# Antibody variants against ribosomal protein uS15

The target is small ribosomal subunit protein uS15 from Mycoplasmopsis agalactiae.

Target (residues unprefixed): MITKEQKAQIVAKYGANKKDTGNIFVQIAILTAEIEDLKPHFLANPKDNHSRRGFIAKITKRRILLQHLKKENFELYNKVLAELNLRK

Starting antibody Fv (heavy chain H:, light chain L:, each numbered sequentially): VH: QVQLQQSGPRLVRPSQTLSLTCAISGDSISRSNVYWSWIRQSPSRGLEWLGRTTSISSWHNDYAVSVKSRITVNPDTSRNQFTLQLNSVTPEDTALYYCARETNLGGPFFRAIDYWGQGTLVTVSS VL: QSALTQPASVSGSPGQSITISCTGTSSDSRLRNYVSWYQQHPDKAPKVLLYEASKRPSGVSSRFSGSKSGNTASLTISGLQAEDQADYHCSSSTTWVPYVFGGGTKLTVL

This is the structural model for those sequences.
């Protein structure tokens, strides 16, 4: 799980201001950080079904947010993919 | 081929502002997923990352805690360069200064420095 | 003081293997997976050898390898050659966590 400080740094970096927690870039970045934080756990513990459900839910939510962003602001969608090194 | 060319004065008096410039060729300062950094090196402290700037939706800066109150890194998109300003210098700021490019070479969040400038030895002395 | 600890110096003879350690002061090994290694010859700028603990950029010899266990990353140089004599620096960073460098290790090839 990423810390409050890490989340605050993500908001400050990708949001319009320090309080822009609802920003779609911020949300996608936080989800990506949480996904990357969880990946080593599932490689080491493939049978942890409780954490697996949360992990898959984060991946799904990120995909949905990216799909919405692609439709609403294609330029920003491409910047998010580039910044976070995500596949189309 | 990416090249980073540094310029600026090599002698700065105590209490003054150290100012260095890094000109970029073979890349754009505004390119997504790239960060433009300053690092210094001294015998007593080794390599010390100072700060960086990047263009995402707007320009964003990160600074090392040790210099945060005195440092500014400014992009100049029209000249494809970025500058370091370090205020109120003391002899402790004497070091070899590098500009650098940070990029994520694989994963979404880690950064490595793949290109370094040639280095500028700055002496802070009376 | 650096948050990443490296030995000040190591030495080896041509053909041998040597290992340089880089140890963090934090137990959060998940963030330490973002370790990079840099080689610096005298009077030259550093050059990246490894990123993401063990990955080599194009053009870096397979004699350089890396690993990580807990809060310690290791750089191994096999088949030591005279041109490997240099300073070696570890670092850790993310897009939202500033860089930190280890104190550096001077490798002498005997």
């Amino acid at each position: 799980m990423i810390t409050k400080e890490q989340k605050a740094q993500i908001v400050a970096k990708y949001g319009a201001n320090k309080k822009d927690t609802g920003n779609i870039f911020v949300q996608i970045a936080i989800l990506t950080a949480e996904i990357e934080d969880l990946k080593p756990h599932f490689l080491a513990n493939p049978k942890d079904n409780h954490s697996r459900r949360g992990f898959i839910a984060k991946i799904t939510k990120r995909r949905i947010l990216l799909q919405h962003l692609k439709k609403e602001n294609f330029e920003l969608y491409n910047k998010v993919l580039a910044e976070l090194n995500l596949r189309k | 081929q990416v090249q980073l060319q540094q310029s600026g004065p090599r002698l700065v008096r105590p209490s003054q502002t150290l100012s260095l410039t890094c000109a970029i060729s073979g890349d754009s300062i505004s390119r997504s997923n790239v960060y433009w950094s300053w690092i210094r090196q001294s015998p007593s402290r080794g390599l010390e990352w100072l700060g960086r700037t990047t263009s995402i939706s707007s320009w964003h800066n990160d600074y090392a805690v040790s210099v945060k109150s005195r440092i500014t890194v400014n992009p100049d998109t029209s000249r494809n360069q970025f500058t370091l300003q370090l205020n109120s210098v003391t002899p402790e700021d004497t070091a070899l200064y590098y500009c650098a490019r940070e990029t994520n070479l694989g994963g979404p969040f880690f950064r490595a420095i793949d290109y370094w400038g040639q280095g500028t030895l700055v002496t802070v002395s009376s | 003081q650096s948050a990443l600890t490296q030995p000040a110096s190591v030495s080896g003879s041509p053909g041998q293997s040597i290992t340089i350690s880089c140890t963090g002061t934090s137990s959060d090994s998940r963030l330490r997976n973002y370790v990079s290694w840099y080689q610096q010859h005298p009077d030259k700028a550093p050059k990246v050898l490894l990123y993401e603990a063990s990955k080599r950029p194009s053009g870096v010899s397979s004699r350089f390898s890396g690993s990580k266990s807990g809060n310690t990353a290791s750089l191994t140089i096999s088949g030591l050659q005279a041109e490997d004599q240099a300073d070696y620096h570890c670092s850790s960073s993310t897009t939202w966590v500033p860089y930190v460098f280890g104190g550096g290790t001077k490798l002498t090839v005997l």

All structures and outcomes here are computed predictions about the interface, not measurements.

## H:Phe109→Arg + H:Arg111→Ile

Q: In CDR-H3, H:Phe109 rests against Thr32, Ala33, Glu36 and Leu84, while H:Arg111 forms a salt bridge with Glu83. What happens with arginine and isoleucine in their places?

A: Predicted binding is greatly reduced, and no reliable pose emerges. The changes probably bury a charge while removing a useful charge pair.

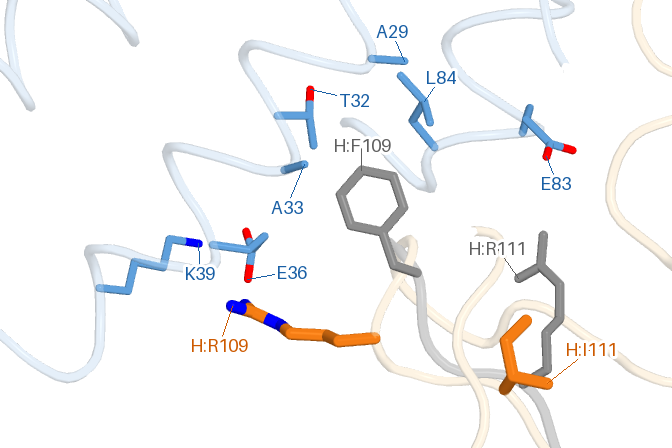
H:Phe109→Arg + H:Arg111→Ile overlaid on the earlier pose, with old side chains gray, new ones orange and target residues, including Glu83 and Leu84, blue. In every panel, a dashed line is a polar contact in that particular model; the text counts only contacts that most of the models share.

## H:Ile56→Thr + H:Phe109→Val

Q: H:Ile56 in CDR-H2 contacts Lys13, Tyr14 and Phe25. Can smaller residues replace both it and the H:Phe109 ring beside Leu84?

A: The variant is predicted to bind far worse. Its placement is uncertain, but lost nonpolar surface at two patches is a plausible cause.

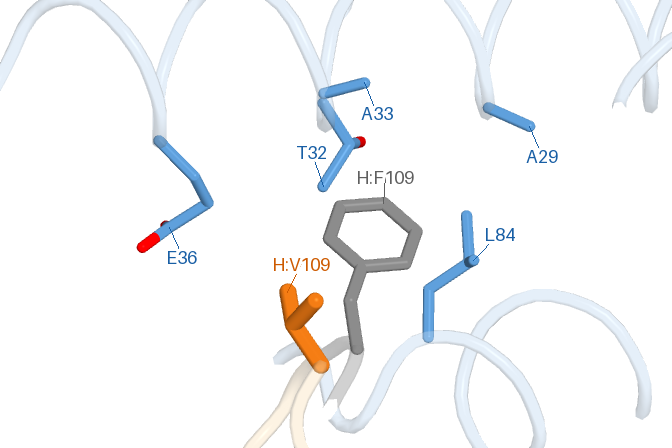
H:Phe109→Val overlaid on the earlier pose, near Thr32, Ala33 and Leu84.

## H:Thr54→Asn + H:Gly107→Ser

Q: H:Thr54 in CDR-H2 grazes Lys13, as H:Gly107 in CDR-H3 does Asn85. What do asparagine and serine offer?

A: Predicted binding is essentially unchanged, so neither is kept. H:Asn54 hydrogen-bonds to Lys13 and H:Asn104 to the Ala82 backbone, while H:Ser107 stays peripheral. Lys13 loses its packing with H:Ile56 and its bond to L:Thr95, so gains and losses may cancel.

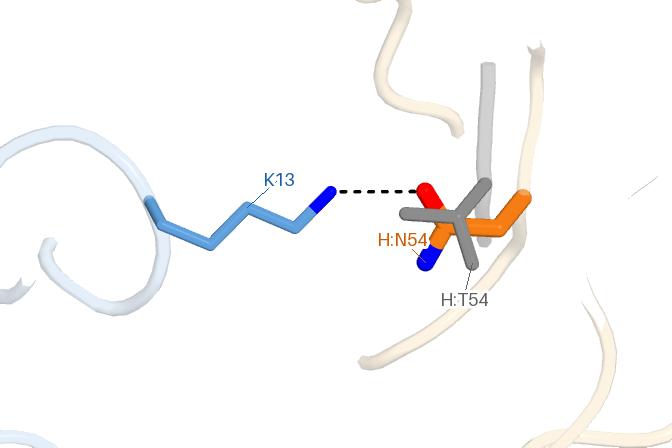
H:Thr54→Asn beside Lys13.

## H:Asn33→Gly

Q: H:Asn33 in CDR-H1 lies against Ala82 and Glu83 and hydrogen-bonds to the Ala82 backbone. What follows from removing its side chain?

A: Predicted binding is greatly improved, and this becomes the working design. Glycine only brushes those residues, and L:Thr95 loses its bond to Lys13, so the contacts do not explain the gain. Glycine may let the loop settle more easily against the helix.

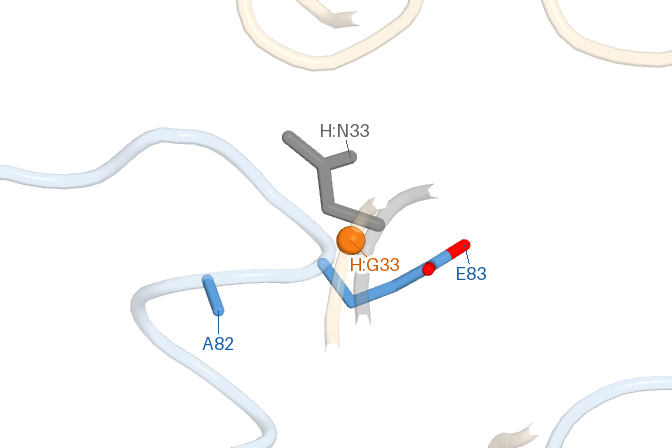
H:Asn33→Gly beside Ala82 and Glu83.

## H:Ser32→Thr + H:Asn104→Pro

Q: H:Ser32 in CDR-H1 touches Lys79. H:Asn104 in CDR-H3 contacts Asn85 and hydrogen-bonds to the Glu83 backbone. How do threonine and proline compare?

A: The pair is expected to help, and both join the working design. H:Thr32 reaches Ala82 and Glu83 as well as Lys79, while H:Pro104 keeps the Asn85 contact but gives up the hydrogen bond. Broader packing, a stiffer loop or both could be responsible.

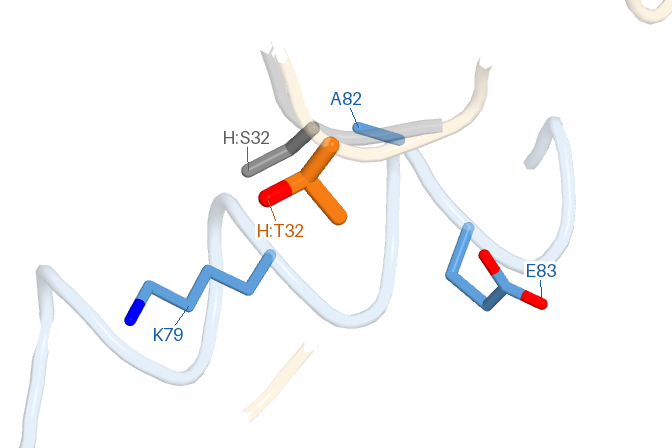
H:Ser32→Thr with Lys79, Ala82 and Glu83.

## H:Ile56→Asp + H:Phe109→His

Q: H:Ile56 now touches Lys13, Tyr14, Phe25 and Glu83, and H:Phe109 touches Thr32, Ala33 and Leu84. Do polar replacements suit these sites?

A: They are predicted to impair binding severely, leaving no dependable pose. Aspartate could pair with Lys13, but would probably be costly to bury beside aromatic rings and Glu83. Histidine is also less hydrophobic than phenylalanine.

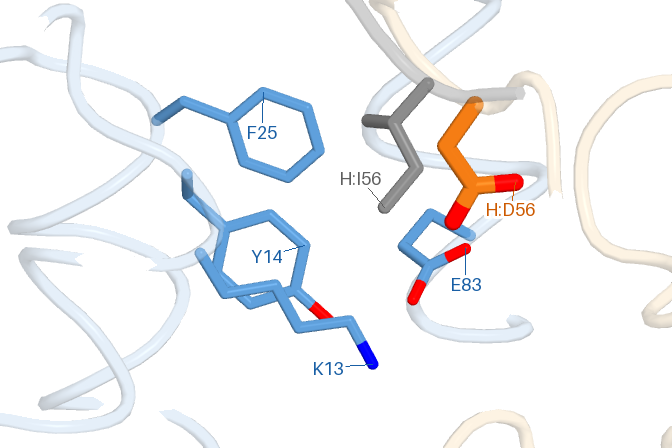
H:Ile56→Asp overlaid on the earlier pose, near Lys13, Tyr14, Phe25 and Glu83.

## H:Gly33→Leu + H:Tyr35→Glu

Q: H:Gly33 skims Ala82 and Glu83. H:Tyr35, also in CDR-H1, packs against and hydrogen-bonds to both Lys13 and Glu83. What do leucine and glutamate do here?

A: Predicted binding is sharply reduced. H:Glu35 forms a salt bridge with Lys13 but sits near Glu83, which probably repels it. H:Leu33 meets Ala82, while neighbouring H:Thr32 loses its packing on that helix.

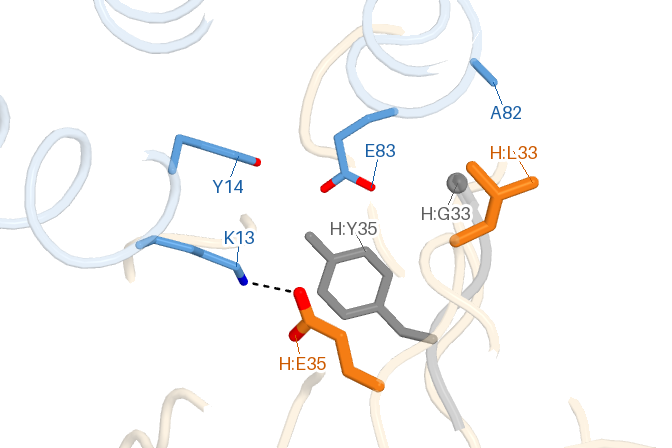
H:Gly33→Leu + H:Tyr35→Glu with Lys13, Ala82 and Glu83.

## H:Tyr35→Ala + H:Phe109→Ile

Q: H:Tyr35 spans Lys13 and Glu83, and H:Phe109 covers Thr32, Ala33 and Leu84. What if both rings give way to aliphatic side chains?

A: This variant is predicted to bind worse. H:Ala35 makes no lasting contact, H:Ile109 hardly reaches the target, and H:Arg111 loses its salt bridge to Glu83. The replacements seem too small to fill these sites.

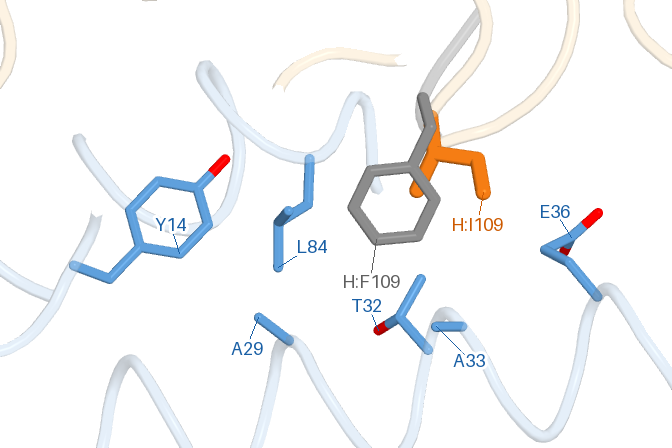
H:Phe109→Ile with Thr32, Glu36 and Leu84.

## H:Tyr35→Ile + H:Pro104→Thr

Q: H:Tyr35 bonds to Lys13 and Glu83, and H:Pro104 leans on Asn85. How do β-branched residues fare instead?

A: They are expected to hurt badly, and the complex cannot be modelled with confidence. Isoleucine lacks tyrosine's hydroxyl and threonine lacks proline's rigidity, either of which may matter.

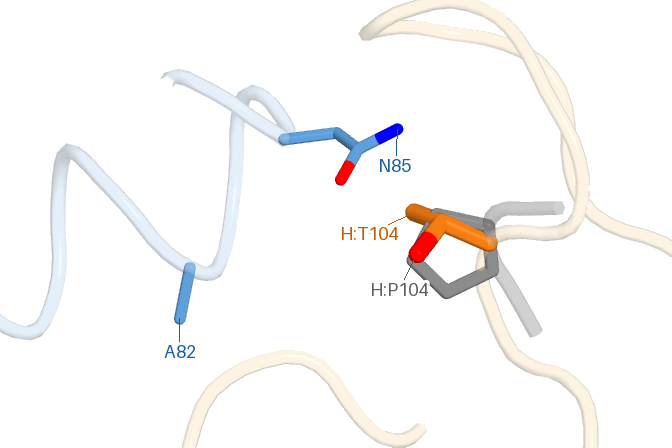
H:Pro104→Thr near Ala82 and Asn85.

## H:Phe109→Tyr + L:Trp96→Gln

Q: H:Phe109 sits on Thr32, Ala33 and Leu84, and L:Trp96 in CDR-L3 on Gln9 and Ile10. What comes of adding a hydroxyl to the first and making the second an amide?

A: Predicted binding is reduced. H:Tyr109 keeps its packing and hydrogen-bonds to the Ala29 backbone, but L:Gln96 only grazes Gln9, and H:Pro108 loses Leu84. The missing indole may be the cost, though tyrosine's own effect is not isolated.

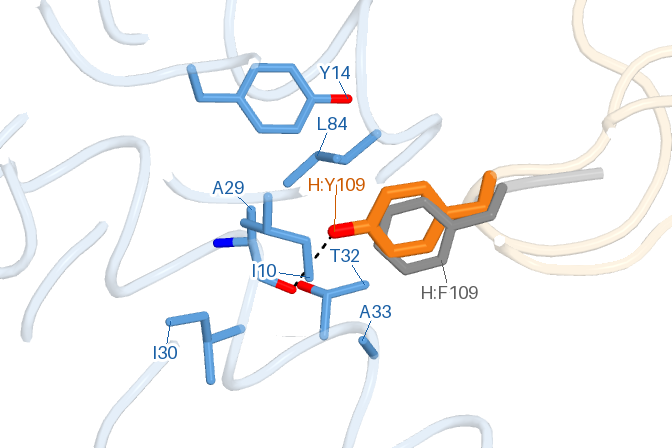
H:Phe109→Tyr with Ala29, Thr32, Ala33 and Leu84.

## H:Tyr35→Phe + L:Trp96→Leu

Q: These changes remove the H:Tyr35 hydroxyl between Lys13 and Glu83 and shrink L:Trp96 beside Gln9 and Ile10. What is the effect?

A: The variant is predicted to bind much worse. H:Phe35 still lies against Lys13 but loses the hydrogen bonds, and L:Leu96 retains only Ile10. A new salt bridge from H:Asp62 to Lys13 apparently cannot compensate.

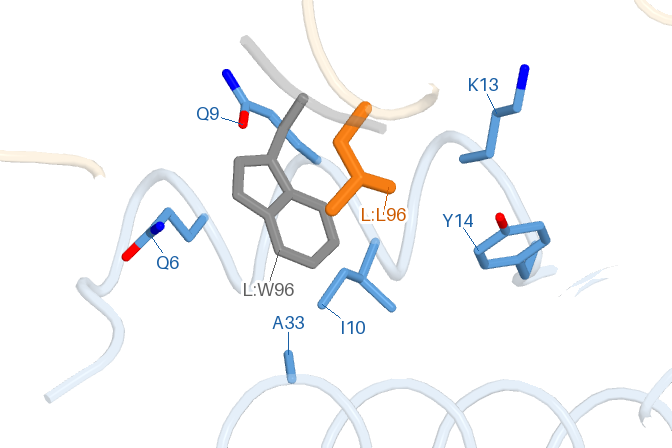
L:Trp96→Leu with Gln6, Gln9 and Ile10.

## H:Gly33→Arg

Q: H:Gly33 makes only glancing contact with Ala82 and the acidic Glu83. How does a long, positive side chain fare?

A: Arginine is predicted to impair binding greatly. It contacts Ala82 and hydrogen-bonds to Asn85, yet H:Thr32 loses Lys79, Ala82 and Glu83. As with leucine, bulk here probably pushes the loop off the helix.

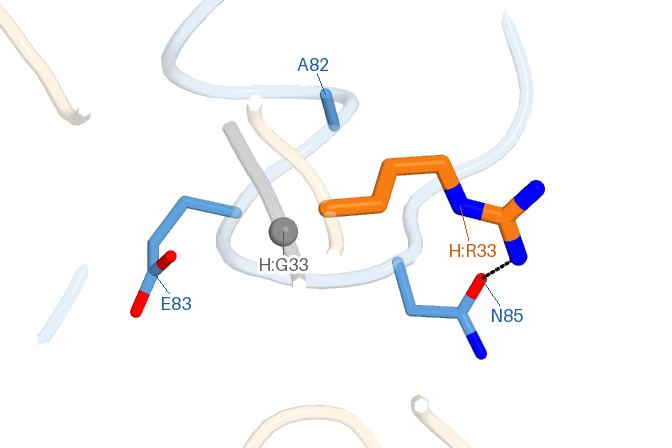
H:Gly33→Arg with Ala82, Glu83 and Asn85.

## H:Tyr35→Leu + H:Gly107→Tyr

Q: H:Tyr35 links Lys13 and Glu83, whereas H:Gly107 scarcely meets Asn85. What if the first becomes leucine and the second tyrosine?

A: Predicted binding is strongly reduced. H:Leu35 merely brushes Lys13, and H:Tyr107 skims Glu36 and Asn85. The new ring seems to offer little in exchange for the lost hydrogen bonds.

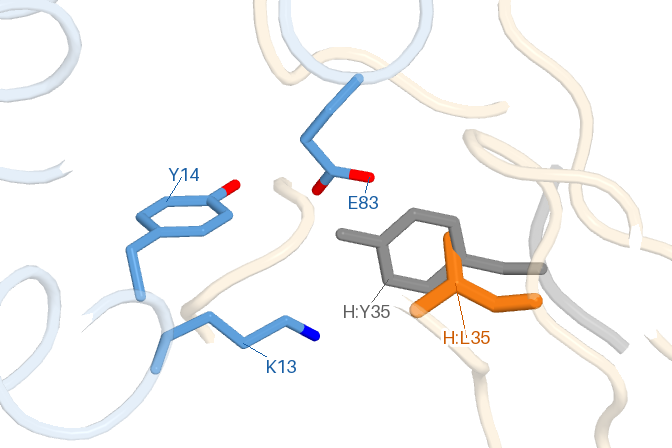
H:Tyr35→Leu with Lys13, Tyr14 and Glu83.

## H:Gly33→His + L:Tyr34→Asn

Q: H:Gly33 lightly touches Ala82 and Glu83, as L:Tyr34 in CDR-L1 does Glu36. What do histidine and asparagine bring?

A: The pair is expected to hurt greatly. H:His33 rests on Ala82, but H:Thr32 loses Ala82 and Glu83, and L:Asn34 has no stable contact. This again suggests crowding in CDR-H1, although the light-chain change may contribute.

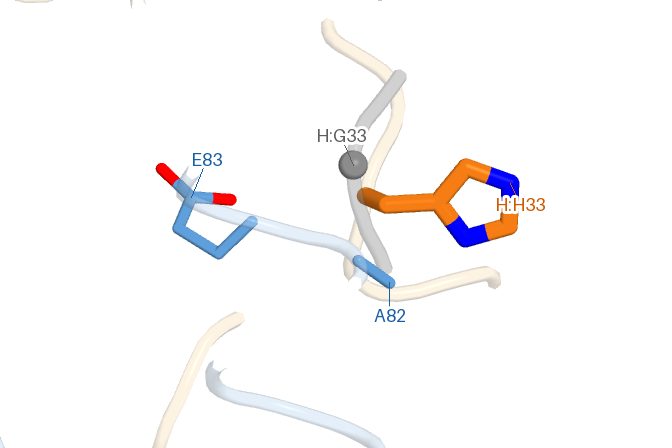
H:Gly33→His beside Ala82 and Glu83.

## H:Gly107→Arg + L:Thr95→Arg

Q: H:Gly107 grazes Asn85, and L:Thr95 in CDR-L3 just reaches Lys13 and Tyr14. What happens with arginine at both?

A: Predicted binding is improved, and both enter the working design. L:Arg95 lies along Glu36 and forms a salt bridge with Asp37, while H:Arg107 only brushes Glu36. H:Phe109 adds Ala29 and L:Trp96 adds Ile2, though H:Thr32 loses Glu83 and H:Pro108 loses Leu84. Positive charge probably suits this acidic patch, but neither change is tested alone.

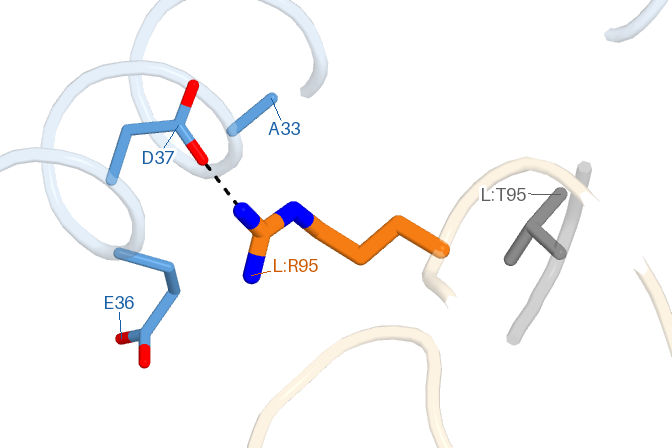
L:Thr95→Arg near Ala33, Glu36 and Asp37, with the earlier binder overlaid on the variant's pose.

## H:Tyr35→Leu + H:Ile56→Thr

Q: H:Tyr35 and H:Ile56 both contact Lys13 and Glu83, and the isoleucine also meets Tyr14 and Phe25. Can leucine and threonine serve now that the arginines are present?

A: The variant is predicted to bind far worse, with no trustworthy pose. It probably sacrifices both hydrogen bonding and nonpolar packing around Lys13.

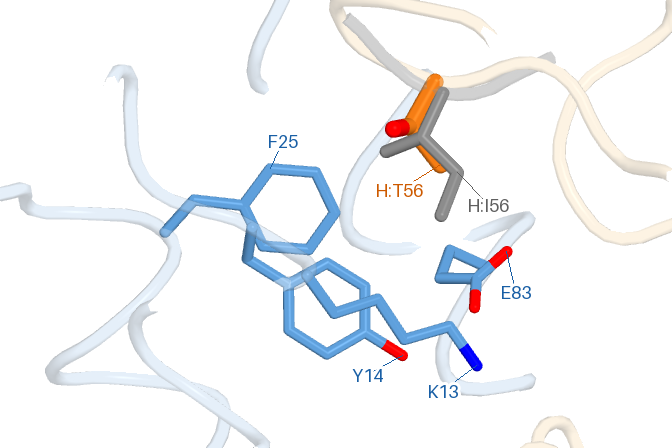
H:Ile56→Thr overlaid on the earlier pose, near Lys13, Tyr14, Phe25 and Glu83.

## What this target wants from a binder

The best design carries H:Ser32→Thr + H:Asn33→Gly + H:Asn104→Pro + H:Gly107→Arg + L:Thr95→Arg. It is predicted to bind far better than the start, with a confidently modelled interface.

Final sequence: VH: QVQLQQSGPRLVRPSQTLSLTCAISGDSISRTGVYWSWIRQSPSRGLEWLGRTTSISSWHNDYAVSVKSRITVNPDTSRNQFTLQLNSVTPEDTALYYCARETPLGRPFFRAIDYWGQGTLVTVSS VL: QSALTQPASVSGSPGQSITISCTGTSSDSRLRNYVSWYQQHPDKAPKVLLYEASKRPSGVSSRFSGSKSGNTASLTISGLQAEDQADYHCSSSTRWVPYVFGGGTKLTVL

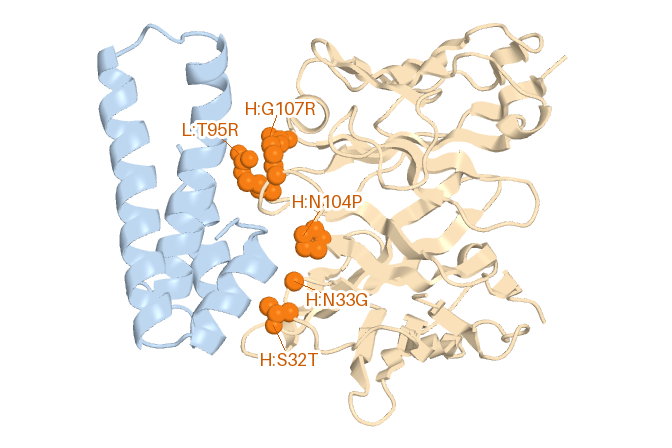
The final complex, with the target pale blue, the binder pale orange and side chains that differ from the start as orange spheres.

The predictions favor H:Tyr35, whose ring and hydroxyl link Lys13 and Glu83, supported by the salt bridge from H:Arg111 to Glu83. They also favor substantial hydrophobic side chains: H:Ile56 against Tyr14 and Phe25, H:Phe109 against Ala29, Thr32, Ala33 and Leu84, and L:Trp96 around Ile10. These preferences are all inferred from paired changes.

The clearest single preference is for H:Gly33, which seems to leave room for the helix bearing Ala82. H:Thr32 and H:Pro104 are favored together, as are L:Arg95 and H:Arg107 near the acidic patch of Glu36 and Asp37.

The predictions argue against bulk in place of H:Gly33, smaller or charged residues at the hydrophobic sites, and loss of the H:Tyr35 hydroxyl. An added hydrogen bond or salt bridge is not necessarily expected to help when existing contacts are lost to make it.